Mutating a nanobody against a YbaB/EbfC family protein

The target is a YbaB/EbfC DNA-binding family protein from Micromonospora.

Target sequence: MATVEVTVRSPDGLVEVVVTAGGRITDVRFLGPLHARNPRDVAGSVQSAVTAAADAAQWAREKLHNETFAAYRPLAGA

Starting nanobody, numbered sequentially along the chain: EVQLLESGGGLVQPGGSLRLSCAASGRTGNIWYMGWFRQAPGKGREFVATIDWFDGKTYYGDSVKGRFTISRDNSKNTAYLQMNSLRAEDTAVYYCAAVDFRIKGVDDAGWYQYWGQGTQVTVSS

The two are predicted to dock like this:
């Protein structure tokens, strides 16, 4: 399982999600006070961040795949 | 999906200046970094500059430090690259690039998700 981590943030800056390339969420952070916010808006921010995290994990897997094959080029190493 | 539209390239004499612009449109709310890479004939892509869209921190390639300045206007979803004291070795196609997440290697083109069409900068007498 790939353990490289990437971090996403909701567009309003409220929610940060850390995810591995394998798709495991390892942290969820709230970057500001919640008590003054509409609960529906908070829920939307979390949903946006989690969706963005899934997309970022997929991109990270693709990047790591390409990096592995680019590094394994016998002619470049010869 | 994010689209990046570049402008500002052209022909300039050594010692001159140019300003590149990159306007983002589409689903731009998640952009974490926006910046430039460049590619000269026969060379790979070289990191030029990027800016953290949230805190405004800037990052530069060693070959452009002190001469180029990256900035942003969040209200227009636009980044700017002010290129001063241009040299022949700055001649390249400049590509705007952006990514939706924080990455450890801001200078690694492989992490960037969205790319502009490229604009030619030519520094010649």
């Amino acid at each position: 399982m790939a353990t490289v981590e990437v971090t996403v943030r909701s567009p309003d800056g409220l929610v940060e999600v850390v995810v591995t390339a394998g798709g495991r969420i390892t942290d969820v952070r709230f970057l500001g006070p919640l008590h003054a916010r509409n609960p529906r808006d908070v829920a939307g921010s979390v949903q946006s961040a989690v969706t963005a995290a899934a997309d970022a994990a997929q991109w990270a897997r693709e990047k790591l795949h390409n990096e592995t094959f680019a590094a394994y080029r016998p002619l470049a190493g010869a | 999906e994010v689209q990046l539209l570049e402008s500002g390239g052209g022909l300039v004499q050594p010692g001159g200046s140019l300003r590149l612009s990159c306007a983002a449109s589409g689903r731009t709310g998640n952009i974490w970094y926006m910046g430039w890479f460049r590619q000269a004939p026969g060379k790979g892509r070289e990191f030029v500059a990027t800016i953290d869209w949230f805190d405004g921190k800037t990052y530069y390639g060693d070959s452009v430090k002190g001469r180029f300045t990256i900035s942003r206007d969040n209200s227009k979803n636009t980044a700017y690259l002010q290129m001063n004291s241009l040299r022949a070795e700055d001649t390249a196609v400049y590509y705007c690039a952006a990514v939706d997440f924080r990455i450890k290697g801001v200078d690694d083109a492989g992490w960037y998700q969205y790319w502009g069409q490229g604009t030619q900068v030519t520094v010649s007498s």

All structures and changes in binding described here are computed predictions, with no measurement to confirm them.

1. Would Trp32→Lys in the binder's CDR1 count as an affinity-maturing mutation? Prediction: No, it sharply erodes the modelled affinity. Trp32 rests against target Thr7, Val8, Arg9 and Glu16, all strand residues, whereas the lysine variant cannot be placed reliably on the target. A thin, charged chain probably cannot replace the broad ring, especially beside the positive Arg9. The starting design remains the current lead.

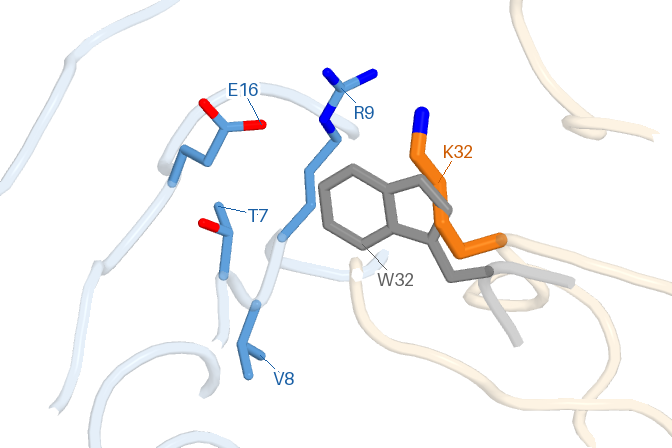
Trp32→Lys is shown with target Thr7, Val8, Arg9 and Glu16, with the old side chain in gray, the new one in orange and target residues in blue. In every panel, a dashed line is a polar contact in that particular model; the text counts only contacts that most of the models share.

2. Is Asp108→Gly in CDR3 a gain-of-affinity mutation? Prediction: No, it is expected to reduce affinity. Asp108 forms a salt bridge with target Lys63, although it also lies near the like-charged Glu67. Glycine keeps no lasting contact, the nanobody shifts, and binder Asn30 gains a hydrogen bond to the backbone of target Arg9. The cost may come from the lost bridge or from a looser loop.

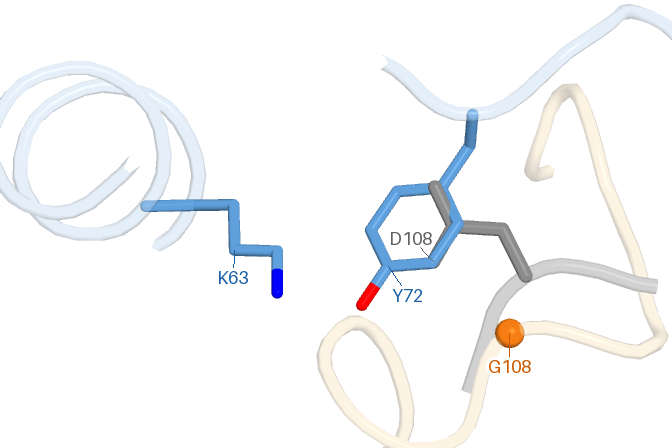
Asp108→Gly is shown with target Lys63 and Tyr72.

3. Does Arg102→Val in CDR3 leave binding increased, decreased or unchanged? Prediction: Decreased. Arg102 lies against target Thr7 and hydrogen-bonds to it, both backbone to backbone and through a further bond. With valine, no dependable bound arrangement emerges. This suggests that arginine's fit along the strand outweighs any repulsion from nearby target Arg29.

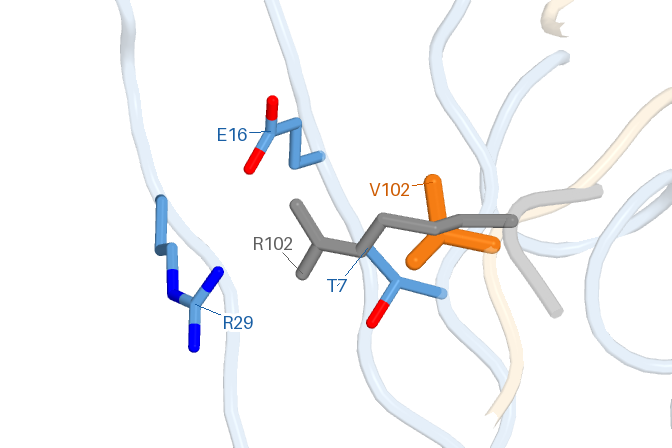
Arg102→Val is shown with target Thr7, Glu16 and Arg29.

4. Does pairing Gly29→Leu in CDR1 with Asp100→Leu in CDR3 damage binding? Prediction: It doesn't; computed binding improves. Binder position 29 only grazes target Pro11 before and after, while position 100 gives up a faint contact with target Val8. These contacts do not explain the gain, and neither mutation can be credited alone. Both are carried forward in the current lead.

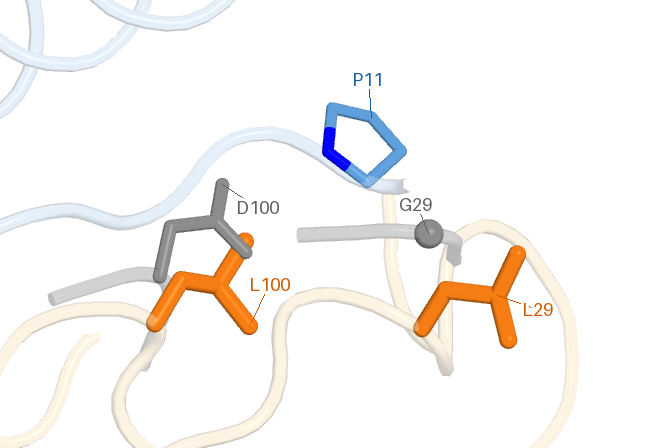
Gly29→Leu and Asp100→Leu are shown with target Pro11.

5. What is your verdict on Gly105→Tyr in CDR3: a help, a hindrance or neither? Prediction: A help. Neither residue holds a contact with the target, but the interface changes elsewhere. Binder Arg27 gains a salt bridge with target Asp55, and binder Trp111 trades a backbone hydrogen bond to target Trp59 for packing against it. Binder Asp108 loses both its bridge to target Lys63 and its closeness to Glu67. Tyrosine may therefore act indirectly, by changing how the loop sits. It joins the current lead.

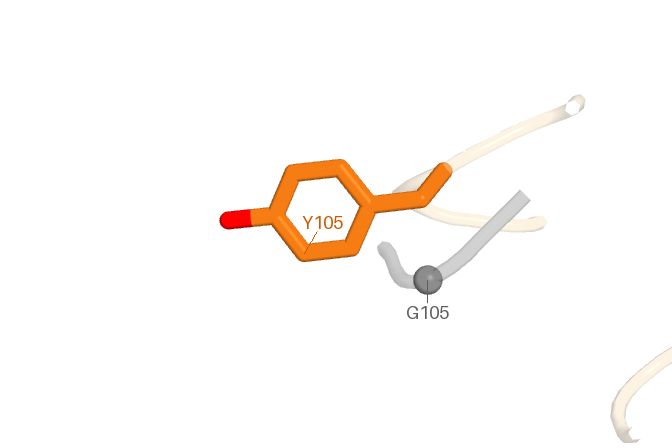
Gly105→Tyr is shown with no target residue near enough to draw.

6. Would Asp52→Glu in CDR2 be considered affinity-maturing? Prediction: No, it erodes the computed affinity. The mutation keeps the negative charge and lengthens the side chain by one carbon. Neither residue engages the target consistently, so the contacts leave this loss unexplained. The current lead keeps aspartate.

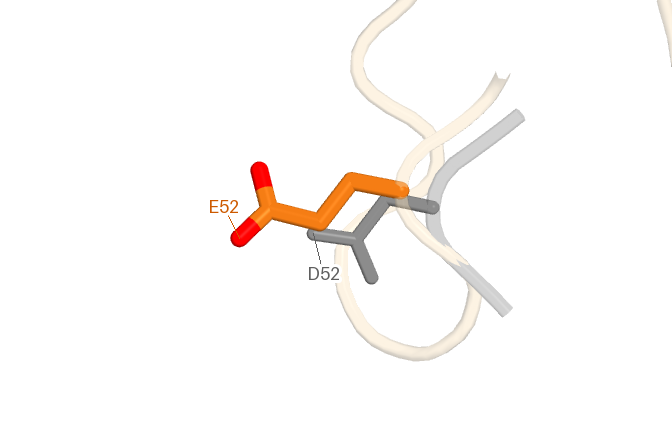
Asp52→Glu is shown with no target residue within drawing range.

7. Do Arg27→Phe in CDR1 and Gly110→Val in CDR3 together bring a gain of affinity? Prediction: No, they greatly reduce the modelled affinity. Phenylalanine gives up the salt bridge to target Asp55 and finds no stable contact in return. Valine, like glycine, only skims target Trp59 and Lys63, and now also brushes Glu67. The lost charge pair is a plausible cause, as is added bulk at a glycine position, but this variant cannot separate them.

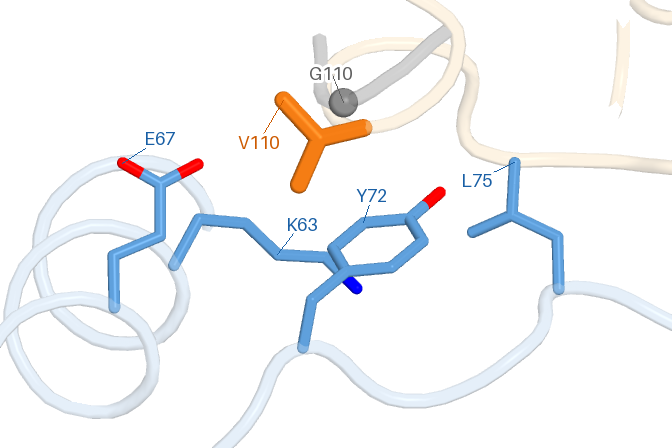
Gly110→Val is shown with target Lys63, Glu67, Tyr72 and Leu75.

8. With Phe54→Gly in CDR2 and Gly110→Glu in CDR3, is binding increased, decreased or unchanged? Prediction: Decreased, by a wide margin. Phe54 lies against target Arg9, which glycine hardly reaches. Glu110 forms a salt bridge with target Lys63 but sits near the negative Glu67, and binder Asp52 gains a bridge to target Arg9. The new charge pairs apparently cannot offset the loss of the ring, the loss of glycine at 110, or both.

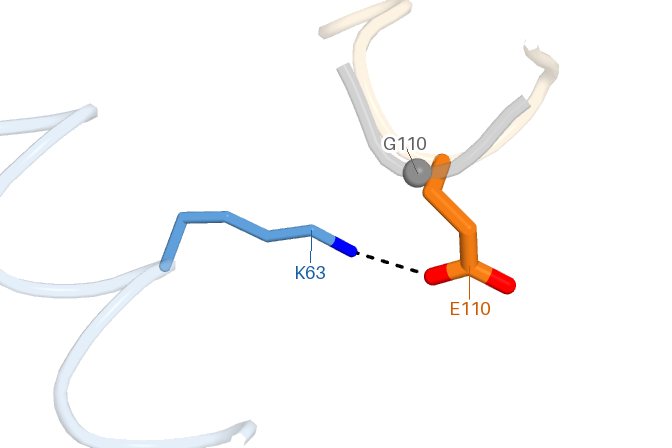
Gly110→Glu is shown with target Lys63.

9. Does combining Phe54→Met in CDR2 with Phe101→Gly in CDR3 damage binding? Prediction: It does; binding is expected to suffer badly. In the current lead, Phe54 meets target Arg9, while Phe101 sits against target Val6, Ala56 and Trp59, spanning strand and helix. Without the two rings, the variant has no trustworthy placement on the target. Lost packing is a likely reason, though each mutation's share is unknown.

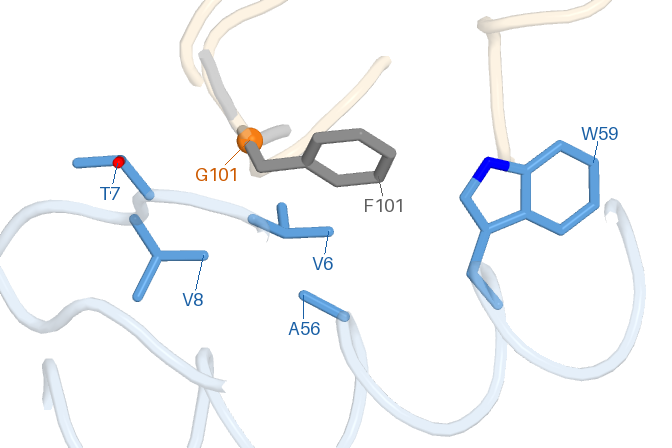
Phe101→Gly is shown with target Val6, Thr7, Val8, Ala56 and Trp59.

10. Are Arg27→Val in CDR1 and Phe101→Leu in CDR3, taken together, a help, a hindrance or neither? Prediction: A major hindrance. Valine loses the salt bridge to target Asp55, and leucine keeps target Ala56 but lets go of Val6 and Trp59. The nanobody shifts, so that its Asn30, Asp52 and Phe54 gain contacts with target Pro11, Arg9 and Gly13, respectively. Meanwhile binder Leu29 leaves target Pro11, Trp111 leaves target Val4, and Arg102 loses a hydrogen bond to target Thr7. The new arrangement seems a poor trade, with neither mutation singled out.

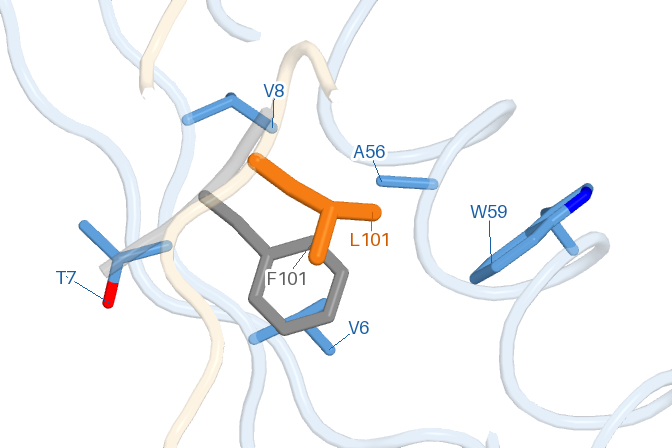
Phe101→Leu is shown with target Val6, Thr7, Val8, Ala56 and Trp59.

11. Would Gly110→Ala in CDR3, on its own, mature affinity? Prediction: No, it severely erodes the computed affinity. Glycine makes only glancing contact with target Trp59 and Lys63. The alanine variant gains a backbone hydrogen bond to Lys63, but neighboring binder Trp111 loses its contact with target Val4. Since the valine and glutamate variants also fare poorly, the loop may need glycine's small size or backbone freedom here.

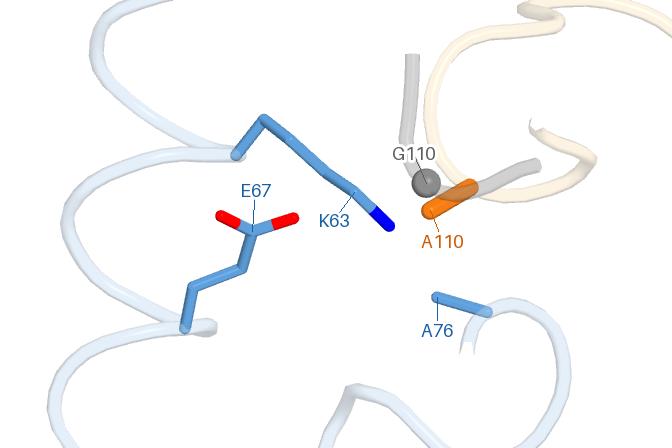
Gly110→Ala is shown with target Lys63, Glu67 and Ala76.

12. Is Tyr112→Arg in CDR3 a gain-of-affinity mutation? Prediction: No, modelled affinity falls steeply. Tyr112 only brushes target Trp59, yet the arginine variant settles into no convincing complex. So light a contact does not account for the loss. The tyrosine may instead support the shape of the loop that presents binder Trp111.

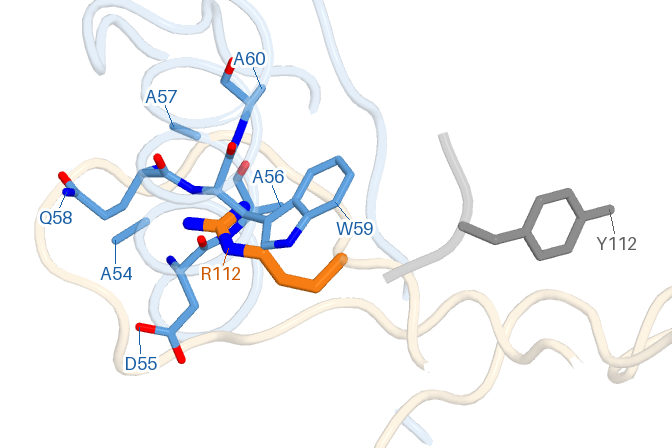
Tyr112→Arg is shown with the variant overlaid on the earlier design's pose, beside target residues Ala54 through Ala60.

13. How would you classify binding after Arg27→Leu and Trp32→Asp, both in CDR1: increased, decreased or unchanged? Prediction: Greatly decreased. The pair removes the charge that meets target Asp55 and the ring that covers target Thr7, Val8, Arg9 and Glu16, and the variant's position on the target becomes uncertain. As with lysine earlier, a charged residue at 32 may be a poor substitute for a broad aromatic surface, although losing Arg27 could also contribute.

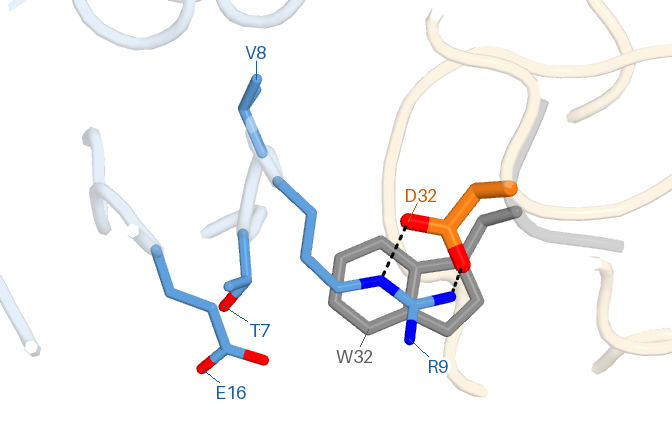
Trp32→Asp is shown with target Thr7, Val8, Arg9 and Glu16.

14. Does Trp111→Arg in CDR3 damage binding? Prediction: It does; computed binding suffers. Trp111 nestles against target Val4 and the helix residues Trp59, Ala60, Lys63 and Leu64. Arginine holds none of them, probably because this largely nonpolar patch, with a lysine beside it, does not suit a positive charge. Binder Arg102 also loses a hydrogen bond to target Thr7. New contacts from binder Asn30, Phe54 and Gly110 to target Ala52, Gly13 and Lys63, respectively, do not appear to compensate.

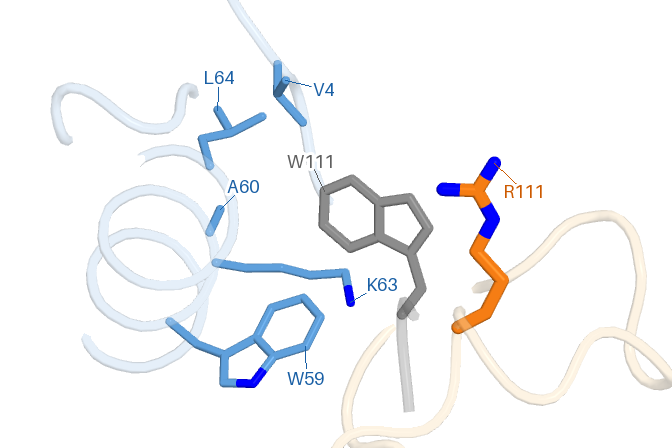
Trp111→Arg is shown with target Val4, Trp59, Ala60, Lys63 and Leu64.

15. What would you call Asn30→Trp in CDR1: a help, a hindrance or neither? Prediction: A help. Asparagine only just reaches target Arg9, Pro11 and Ala52. Tryptophan lies across target Arg9, Ser10 and Pro11 and also meets Ser48, Ala49 and Ala52 on the helix. The large ring likely fills space that asparagine leaves open between these two parts of the target. Trp30 is carried into the current lead.

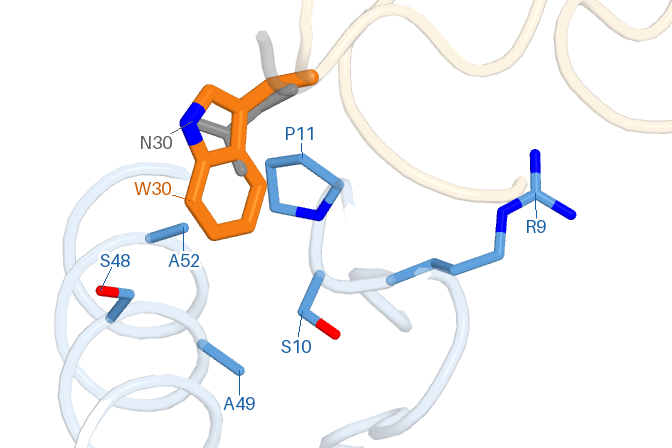
Asn30→Trp is shown with target Arg9, Ser10, Pro11, Ser48, Ala49 and Ala52.

16. Would Leu29→Ile in CDR1 with Asp52→Arg in CDR2 be considered affinity-maturing? Prediction: No, modelled affinity stays roughly flat. Isoleucine leans on target Pro11 as leucine does, and binder position 52 has no persistent target contact with either charge. The contacts do not reveal why arginine is tolerated in this pair when glutamate alone is not. Neither mutation is kept.

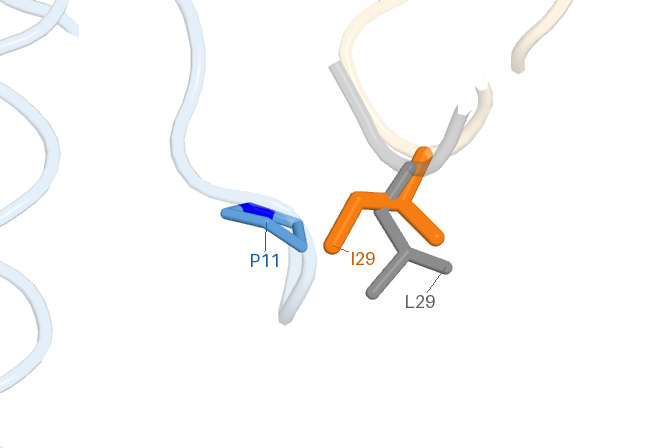
Leu29→Ile is shown with target Pro11.

17. Is Phe101→Leu in CDR3, by itself, a gain-of-affinity mutation? Prediction: No, it is expected to reduce affinity greatly. Leucine retains target Val6 and Ala56 but loses Trp59, and binder Trp111 loses its contact with target Leu64. With Arg27 left in place, the loss traces to position 101. Being nonpolar seems insufficient here, and the larger, flat ring is probably needed to reach target Trp59.

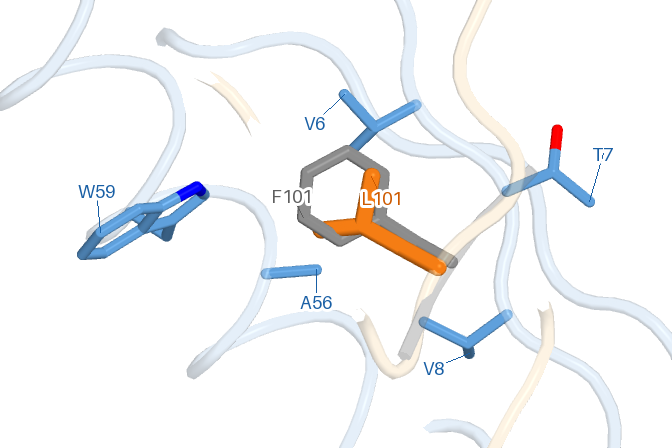
Phe101→Leu is shown with target Val6, Thr7, Val8, Ala56 and Trp59.

The best design overall is variant 15, which carries Gly29→Leu, Asn30→Trp, Asp100→Leu and Gly105→Tyr. It is predicted to bind far better than the starting nanobody, and its interface is modelled with moderate confidence.

Final sequence: EVQLLESGGGLVQPGGSLRLSCAASGRTLWIWYMGWFRQAPGKGREFVATIDWFDGKTYYGDSVKGRFTISRDNSKNTAYLQMNSLRAEDTAVYYCAAVLFRIKYVDDAGWYQYWGQGTQVTVSS

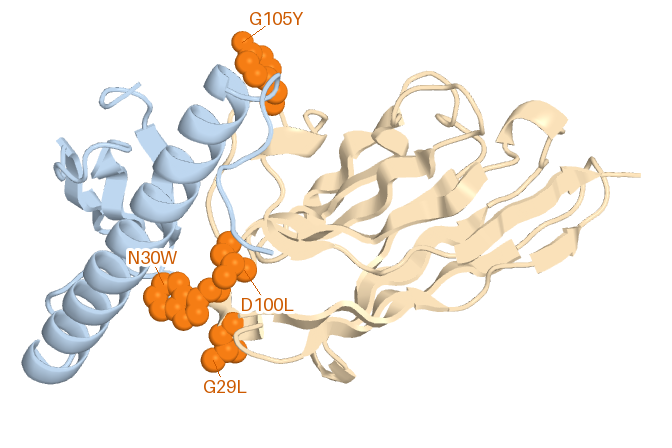
The final complex is shown with the target in pale blue, the binder in pale orange and the side chains that differ from the start as orange spheres.

Against this target, the predictions favor large aromatic side chains spread over the strand and helix. Binder Trp30 spans the target's Arg9 to Pro11 segment and the helix near Ala49, while Trp32 covers target Thr7 to Arg9. Binder Phe101 links target Val6 with Ala56 and Trp59, and Trp111 occupies the patch around target Val4, Ala60 and Leu64. Binder Phe54, against target Arg9, also looks worth keeping, though it is never changed alone.

Among polar contacts, the predictions favor binder Arg102 hydrogen-bonded to target Thr7. They probably also favor Arg27 paired with target Asp55, although every variant that removes it carries a second mutation. Around these contacts, they support leucine or isoleucine at binder position 29 beside target Pro11, with Leu100 kept as part of the pair that introduces Leu29. They also favor binder Tyr105, Gly110 and Tyr112, which make little or no contact and may shape CDR3.

The changes to avoid, by these predictions, are replacing the interface rings with smaller or charged residues and adding a side chain at binder position 110. A new salt bridge or hydrogen bond is no assurance of better predicted binding, particularly when aromatic packing is lost in the same variant.